Engineer: The target is dephospho-CoA kinase, with this sequence: MISLQSFGKKPFKIALIGKTRSGKDSVAEILYELGFPIQRIAFGDAMKEMFHLANPNVPRSPKPIQEYIRYGTAMREKDPEVFVRPTMSKLWFEQALDKGNDRTRSYVFTDVRQPNELEAVKEAGFKIVRVFAAEEVRVARMLANGESVSKEILEAHTEKYMDDYQEDYLLVNNWARDELRRQVVELVYKLIEEEG

The starting minibinder is: MKLKLTEEEIIKILEKMIEAYENKDPKAEIELGGERYVFELKTGKLFVIDKDGNVYEITDSFFVAIENYAPELLELMKKLVEAIASR

Co-folded model of the target and the binder:
């Protein structure tokens, strides 16, 4: 039987890496379902906020994916840390809120995609968790969601450095959600036991 | 990139937040340029109510804005974090 006391008393910090539609959001959802007080953080949120502040007439829905990609690329070219700094400040702020409210939350980065983002979360003590799904599985998921499938989209936001990086933990999401859930439970036990 | 809030406006919002934590108020509120900014101390969420009465959460946008005007804002941010953590 899974003990919620065990999970709820020891926070963990993980950063998810993985290609589009590998199931990173499902990992976060499963953690919520297991009863963890999870704070999700995403470097892309800073980018999207900056984009929409600069482009107030562009709606957030449907997602302006190509505009986000172009904007993020251009901004990182000018300043590679432009989205990292506000995101890590948000983490710092959220951790202060935990202390001030006498609460304990676990933290999950859901979209680490750049080498400097990876280094920032490692410096902050996060374990790197790869969520892997085979290309044909990811393609099927994109089609089921009504998304376009192209080589550019499949490889968007992914660099060889990230693909070759040796993760601390691996989750394989090629099958049904129940199997991913089983792996997430096992991962959390490892994280809690290896705390320390 | 263009931000709506000026450095001076960000400073005023941060100072109001710090004051609210020191006074143990449940919210910090300030009006700037006809818009109302409301910060909920317990959740750490910042909202703006525009001139038409629409409410938007702008917490992430605010952290973006702070980082664009560092470093003097970083010292004020440290004071805020300390005020929050000592609550």
């Amino acid at each position: 039987m899974i003990s919620l006391q065990s999970f709820g008393k020891k926070p963990f910090k993980i950063a998810l890496i993985g290609k589009t539609r590998s199931g990173k959001d499902s990992v976060a959802e499963i953690l919520y379902e297991l009863g963890f007080p999870i704070q999700r953080i995403a470097f892309g949120d800073a980018m999207k906020e900056m984009f929409h502040l600069a482009n107030p007439n562009v709606p957030r829905s449907p997602k302006p994916i190509q505009e986000y990609i172009r904007y993020g690329t251009a901004m990182r070219e000018k300043d590679p840390e432009v989205f990292v700094r506000p995101t890590m400040s948000k983490l710092w702020f959220e951790q202060a809120l935990d202390k001030g409210n006498d609460r304990t939350r676990s933290y999950v980065f859901t979209d680490v995609r750049q080498p400097n983002e990876l280094e920032a979360v490692k410096e902050a003590g996060f374990k790197i968790v790869r969520v892997f799904a085979a290309e044909e599985v990811r393609v099927a998921r994109m089609l089921a969601n009504g998304e376009s499938v192209s080589k550019e989209i499949l490889e968007a936001h992914t660099e060889k450095y990230m693909d070759d990086y040796q993760e601390d933990y691996l989750l394989v999401n090629n099958w049904a959600r129940d199997e991913l859930r089983r792996q997430v439970v096992e991962l959390v036990y490892k994280l809690i036991e290896e705390e320390g | 990139m263009k931000l709506k809030l000026t450095e001076e406006e960000i400073i005023k919002i941060l100072e109001k937040m710090i004051e609210a934590y020191e006074n143990k108020d449940p919210k910090a509120e300030i009006e700037l340029g006809g818009e109302r900014y409301v910060f909920e101390l317990k959740t750490g969420k910042l909202f703006v109510i525009d001139k038409d009465g629409n409410v938007y959460e702008i917490t992430d946008s605010f952290f973006v804005a702070i980082e664009n005007y560092a470093p003097e804002l970083l010292e004020l941010m440290k004071k805020l974090v300390e005020a929050i953590a000592s609550r």

Analyst: All structures and effects on binding here are computed by a model, not measured.

Engineer: What does G44F, in the binder's third strand, do?

Analyst: The modelled interface deteriorates sharply. Binder G44 just grazes target F93 and L97, and with phenylalanine there the binder can no longer be placed reliably. The likely reason is that glycine, having no side chain, allows a close approach that a ring obstructs. The starting design remains the incumbent.

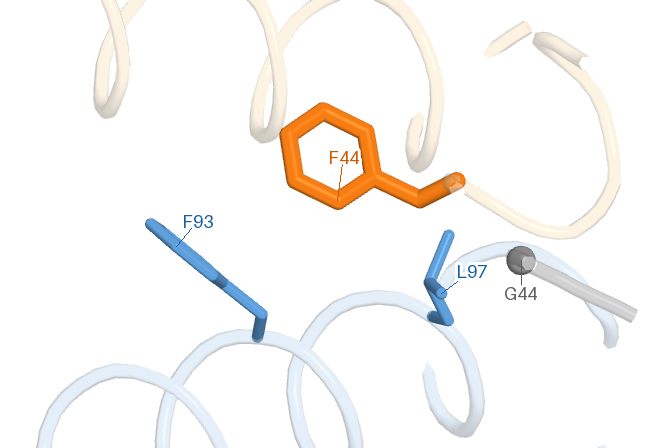
G44F beside target F93 and L97, with the old residue in gray, the new one in orange and the target's residues in blue. The close-ups each come from a single predicted structure, whose polar contacts are dashed; the text counts only contacts that most of the models share.

Engineer: And F39Y, in the second strand?

Analyst: The modelled interface improves greatly, making this design the incumbent. Both rings rest against target F93, while binder M77 loses its contact with that residue. Tyrosine keeps the aromatic surface and adds a hydroxyl, but no new hydrogen bond to the target appears, so the contacts don't explain the gain.

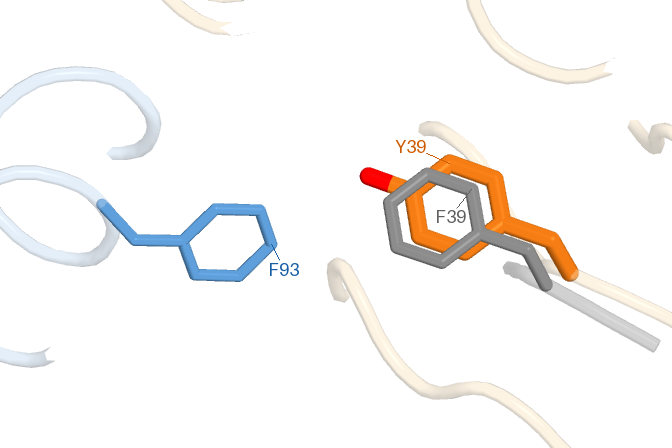
F39Y beside target F93.

Engineer: How does S61E, in the second helix, fare?

Analyst: The modelled interface deteriorates, and serine stays. Binder S61 hydrogen-bonds to target E49 and lies against L53. Glutamate gives up both interactions and forms a salt bridge with target R60, but it also puts a negative charge beside E49. Trading a hydrogen bond for repulsion probably costs more than the salt bridge returns.

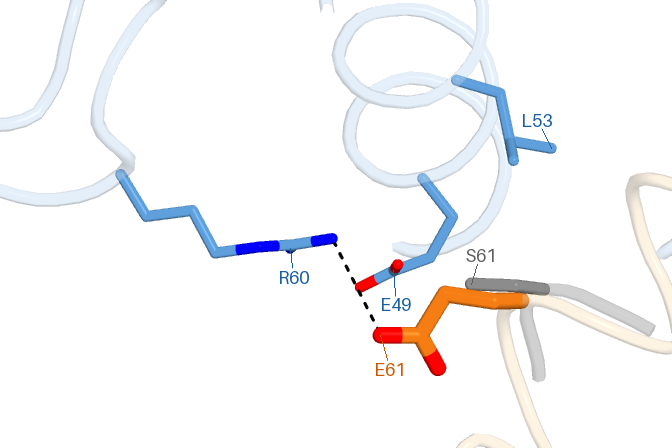
S61E with target E49, L53 and R60.

Engineer: What about Y21L+S61T+E67R, across the first two helices?

Analyst: The modelled interface is about the same, so the incumbent stands. Binder Y21 brushes target L97, whereas leucine has no lasting contact. T61 retains a hydroxyl and, like serine, bonds to target E49 and touches L53. R67 preserves glutamate's contacts with target R85 and P86 and its hydrogen bond to S89, adding a backbone hydrogen bond to R85 and packing against S89. Binder M77 also regains target F93. The individual edits could be neutral or could offset one another.

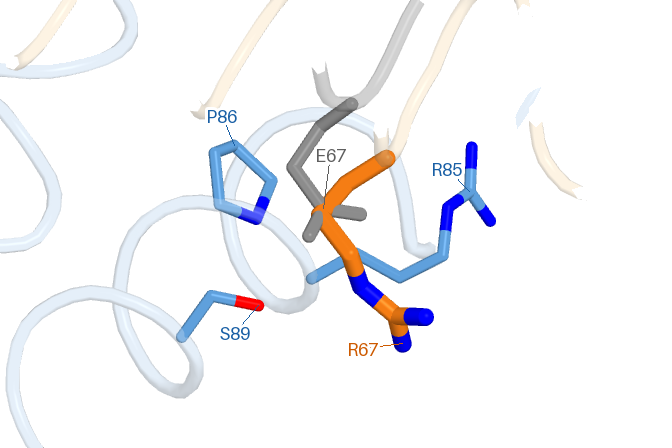
E67R with target R85, P86 and S89.

Engineer: What happens with E67D alone?

Analyst: The modelled interface holds level, and the edit is not kept. The shorter aspartate still sits against target R85 and P86, exchanging the hydrogen bond to S89 for a salt bridge with R85. One polar interaction may simply compensate for the other.

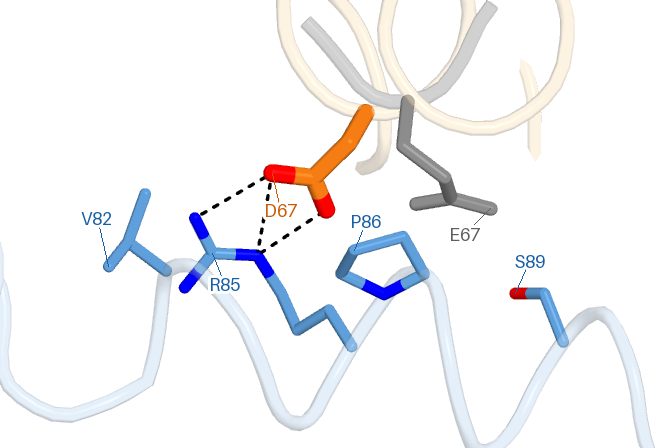
E67D with target V82, R85, P86 and S89.

Engineer: And V64Y, in the second helix?

Analyst: This one makes the modelled interface deteriorate, so it is dropped. In the incumbent, binder V64 nestles against two hydrophobic target residues, M50 and L53. Tyrosine meets target A46, E49 and P86 instead, and binder M77 again reaches target F93. A long ring with a polar tip seems to suit this spot less well than compact valine, at least with these neighbours.

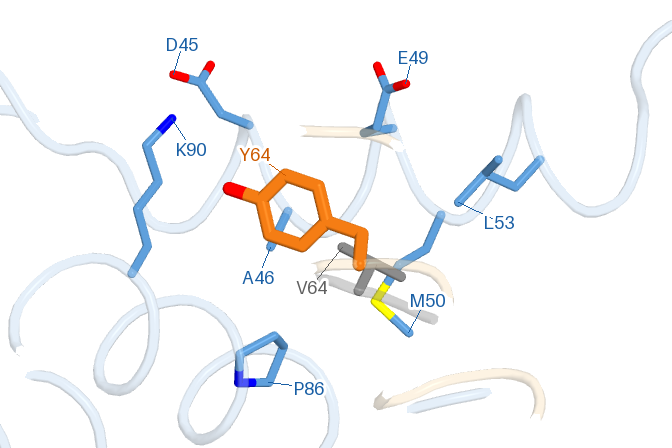
V64Y among target A46, E49, M50, L53 and P86.

Engineer: What does V64A do at the same position?

Analyst: The modelled interface deteriorates here too. Alanine loses target M50 and L53 and touches only E49. Its single methyl group is probably too small to cover the hydrophobic patch. Together with the tyrosine result, that suggests a preference for a medium-sized nonpolar side chain, and valine stays.

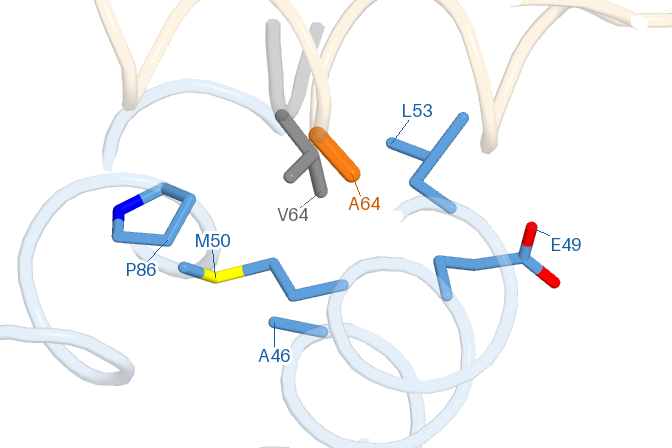
V64A among target A46, E49, M50, L53 and P86.

Engineer: How about G44N, back in the third strand?

Analyst: There is a large deterioration in the modelled interface, and glycine is retained. Its light contact with target F93 and L97 gives way to a complex with no dependable arrangement. Asparagine is smaller and more polar than phenylalanine yet has the same effect. That points to either very little room or a backbone shape that favors glycine.

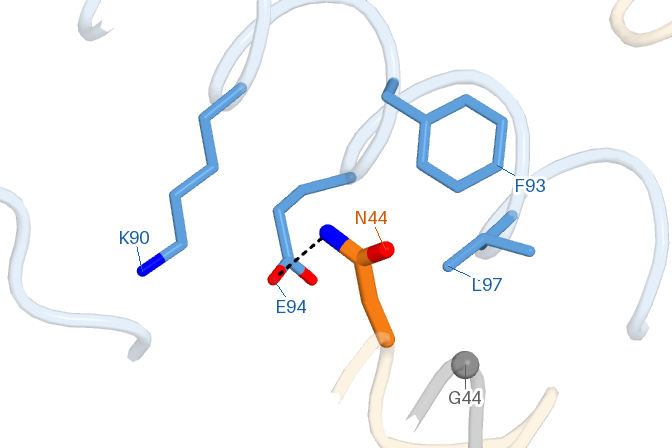
G44N with target K90, F93, E94 and L97.

Engineer: What comes of F63I, in the second helix?

Analyst: The modelled interface improves, and the incumbent now carries F39Y+F63I. Before the edit, binder F63 leans on target F93, while isoleucine lies against target P86 and K90. The smaller, branched side chain may fit better between the proline ring and the hydrocarbon stem of the lysine, one turn apart on the target helix.

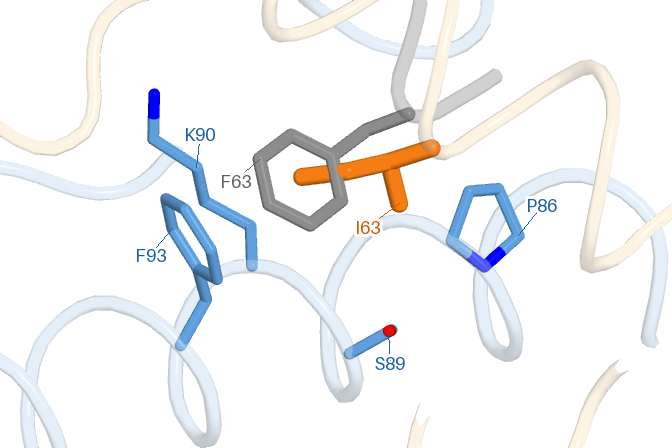
F63I with target P86, S89, K90 and F93.

Engineer: And I84M, in the third helix?

Analyst: The modelled interface is essentially unchanged, so isoleucine stays. Both side chains contact target F93, A96 and L97. This nonpolar patch appears to accept flexible methionine about as readily as branched isoleucine, which has a similar volume.

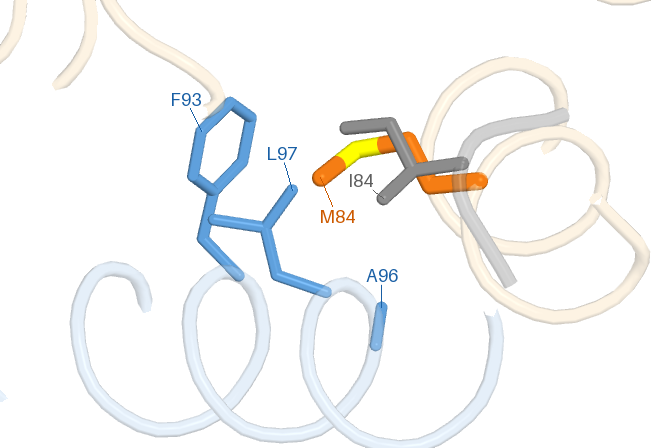
I84M with target F93, A96 and L97.

Engineer: What does L41K do, in the loop after the second strand?

Analyst: The modelled interface deteriorates, leaving the incumbent in place. Binder L41 only skims target L97, and lysine skims both L97 and N101. Elsewhere, binder R87 swaps a hydrogen bond to target N101 for a salt bridge with D102. These small shifts offer no clear cause for the decline.

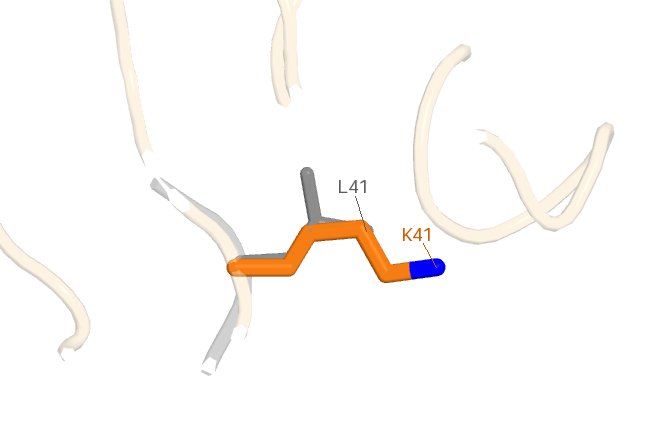
L41K, with no target residue near enough to be drawn.

Engineer: How does D60S, in the second helix, turn out?

Analyst: The modelled interface deteriorates severely, and aspartate is kept. Binder D60 forms a salt bridge with target K90 while lying against the like-charged E49. With serine, the prediction settles on no trustworthy placement of the binder. The salt bridge may therefore be an anchor, worth more than any relief from the nearby repulsion.

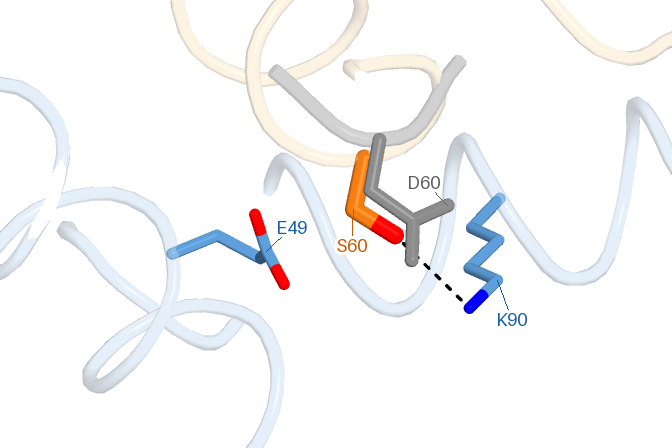
D60S with target E49 and K90.

Engineer: And E7S, in the first helix?

Analyst: It leaves the modelled interface much as it was and is not carried forward. Neither residue makes a persistent contact with the target, which probably explains the indifference. Binder M1 picks up a contact with target L53, to no evident benefit.

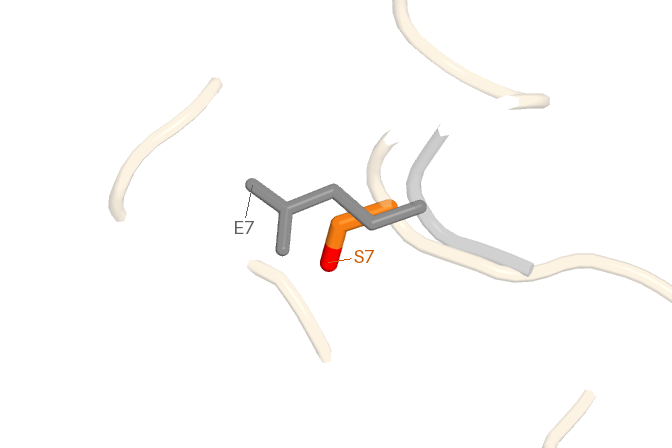
E7S, with no target residue close enough to show.

Engineer: What about L41K+Y56K+A65Q, in the loop, fourth strand and second helix?

Analyst: The modelled interface improves, and all three edits join the incumbent. Binder A65 has no stable target contact, but glutamine reaches target L53. Binder Y56 also lacks one, and its replacement lysine sits near the like-charged target R60. K41 again lightly touches target N101 as well as L97.

The surroundings shift too. Binder V64 gains target A46, binder Y69 gains target M50, and binder D60 comes near the negative target D45. Binder S61 lets go of target E49 and L53, and binder R87 loses its hydrogen bond to target N101. Better coverage of the target's A46, M50 and L53 may outweigh the repulsions, but no single edit can be credited, and L41K alone is unfavorable.

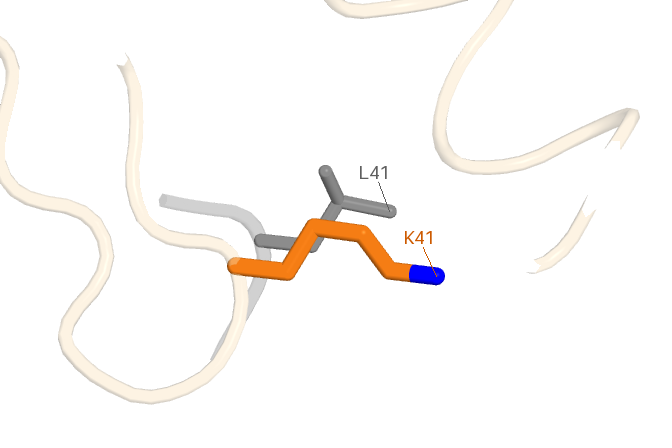
L41K, with no target residue within drawing range.

Engineer: And V64Y+E67H+K78A, in the second and third helices?

Analyst: The modelled interface stays about level, so the incumbent is unchanged. Binder Y64 keeps valine's contacts with target A46 and P86, loses M50, and adds D45 and E49. H67 reproduces glutamate's contacts with target R85, P86 and S89, hydrogen bond included, and A78 touches target W92 as lysine does.

Binder T59 gains target F93, and binder S61 recovers its hydrogen bond to target E49. Binder D60 leaves target D45 and E49 for the vicinity of another acid, E94. V64Y alone is unfavorable in an earlier incumbent, so the accompanying edits or the changed background may be compensating.

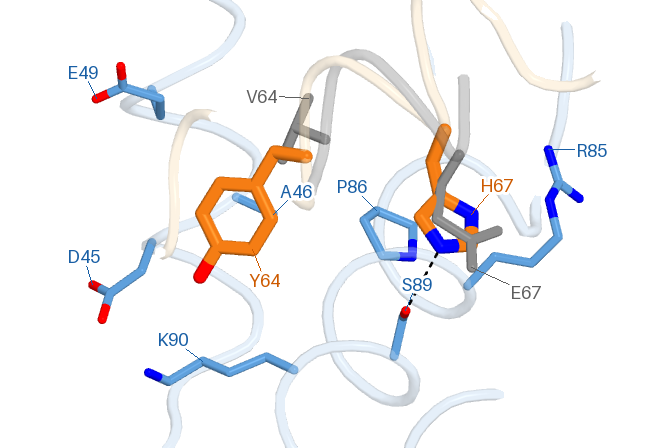
V64Y+E67H with target D45, A46, E49, R85, P86, S89 and K90.

Engineer: Which design is best overall?

Analyst: The one carrying F39Y+L41K+Y56K+F63I+A65Q. Its interface is predicted with confidence and ranks far above that of the start. Its sequence is: MKLKLTEEEIIKILEKMIEAYENKDPKAEIELGGERYVYEKKTGKLFVIDKDGNVKEITDSFIVQIENYAPELLELMKKLVEAIASR

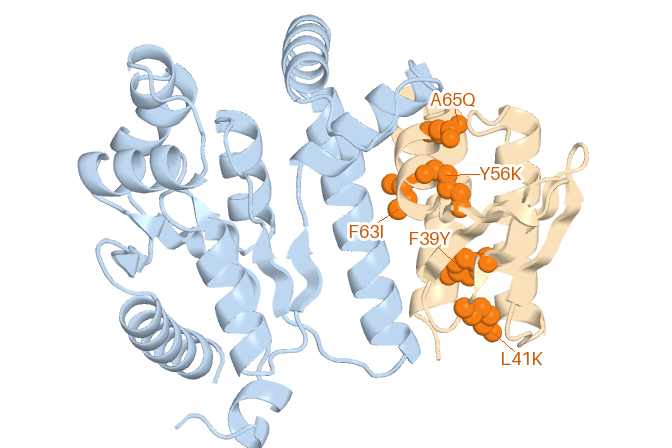
The whole final complex, with the target in pale blue, the binder in pale orange and side chains that differ from the start as orange spheres.

Engineer: What does this target want from a binder?

Analyst: The predictions favor nonpolar packing along the target's helices, supported by a few polar links. In the binder's second helix, that means aspartate at 60 facing target K90, isoleucine over phenylalanine at 63 against target P86, K90 and F93, and valine at 64 against target A46, M50 and P86. Binder Q65 and Y69 extend the coverage to target L53 and M50, though the support for Q65 comes only alongside K41 and K56. Binder N68 hydrogen-bonds to target V82 and R85, and position 67 seems to accept varied polar side chains.

Around target F93 and L97, the predictions favor tyrosine over phenylalanine at binder position 39, glycine at 44, and a hydrophobic residue such as isoleucine or methionine at 84. Binder K78 and V81 cover target W92, and binder K42 makes a backbone hydrogen bond to target N101.

For predicted binding, the main things to avoid in the binder are adding a side chain at 44 and removing the acid at 60. Smaller penalties come with glutamate at 61 beside target E49, and with V64A, V64Y or L41K as lone edits.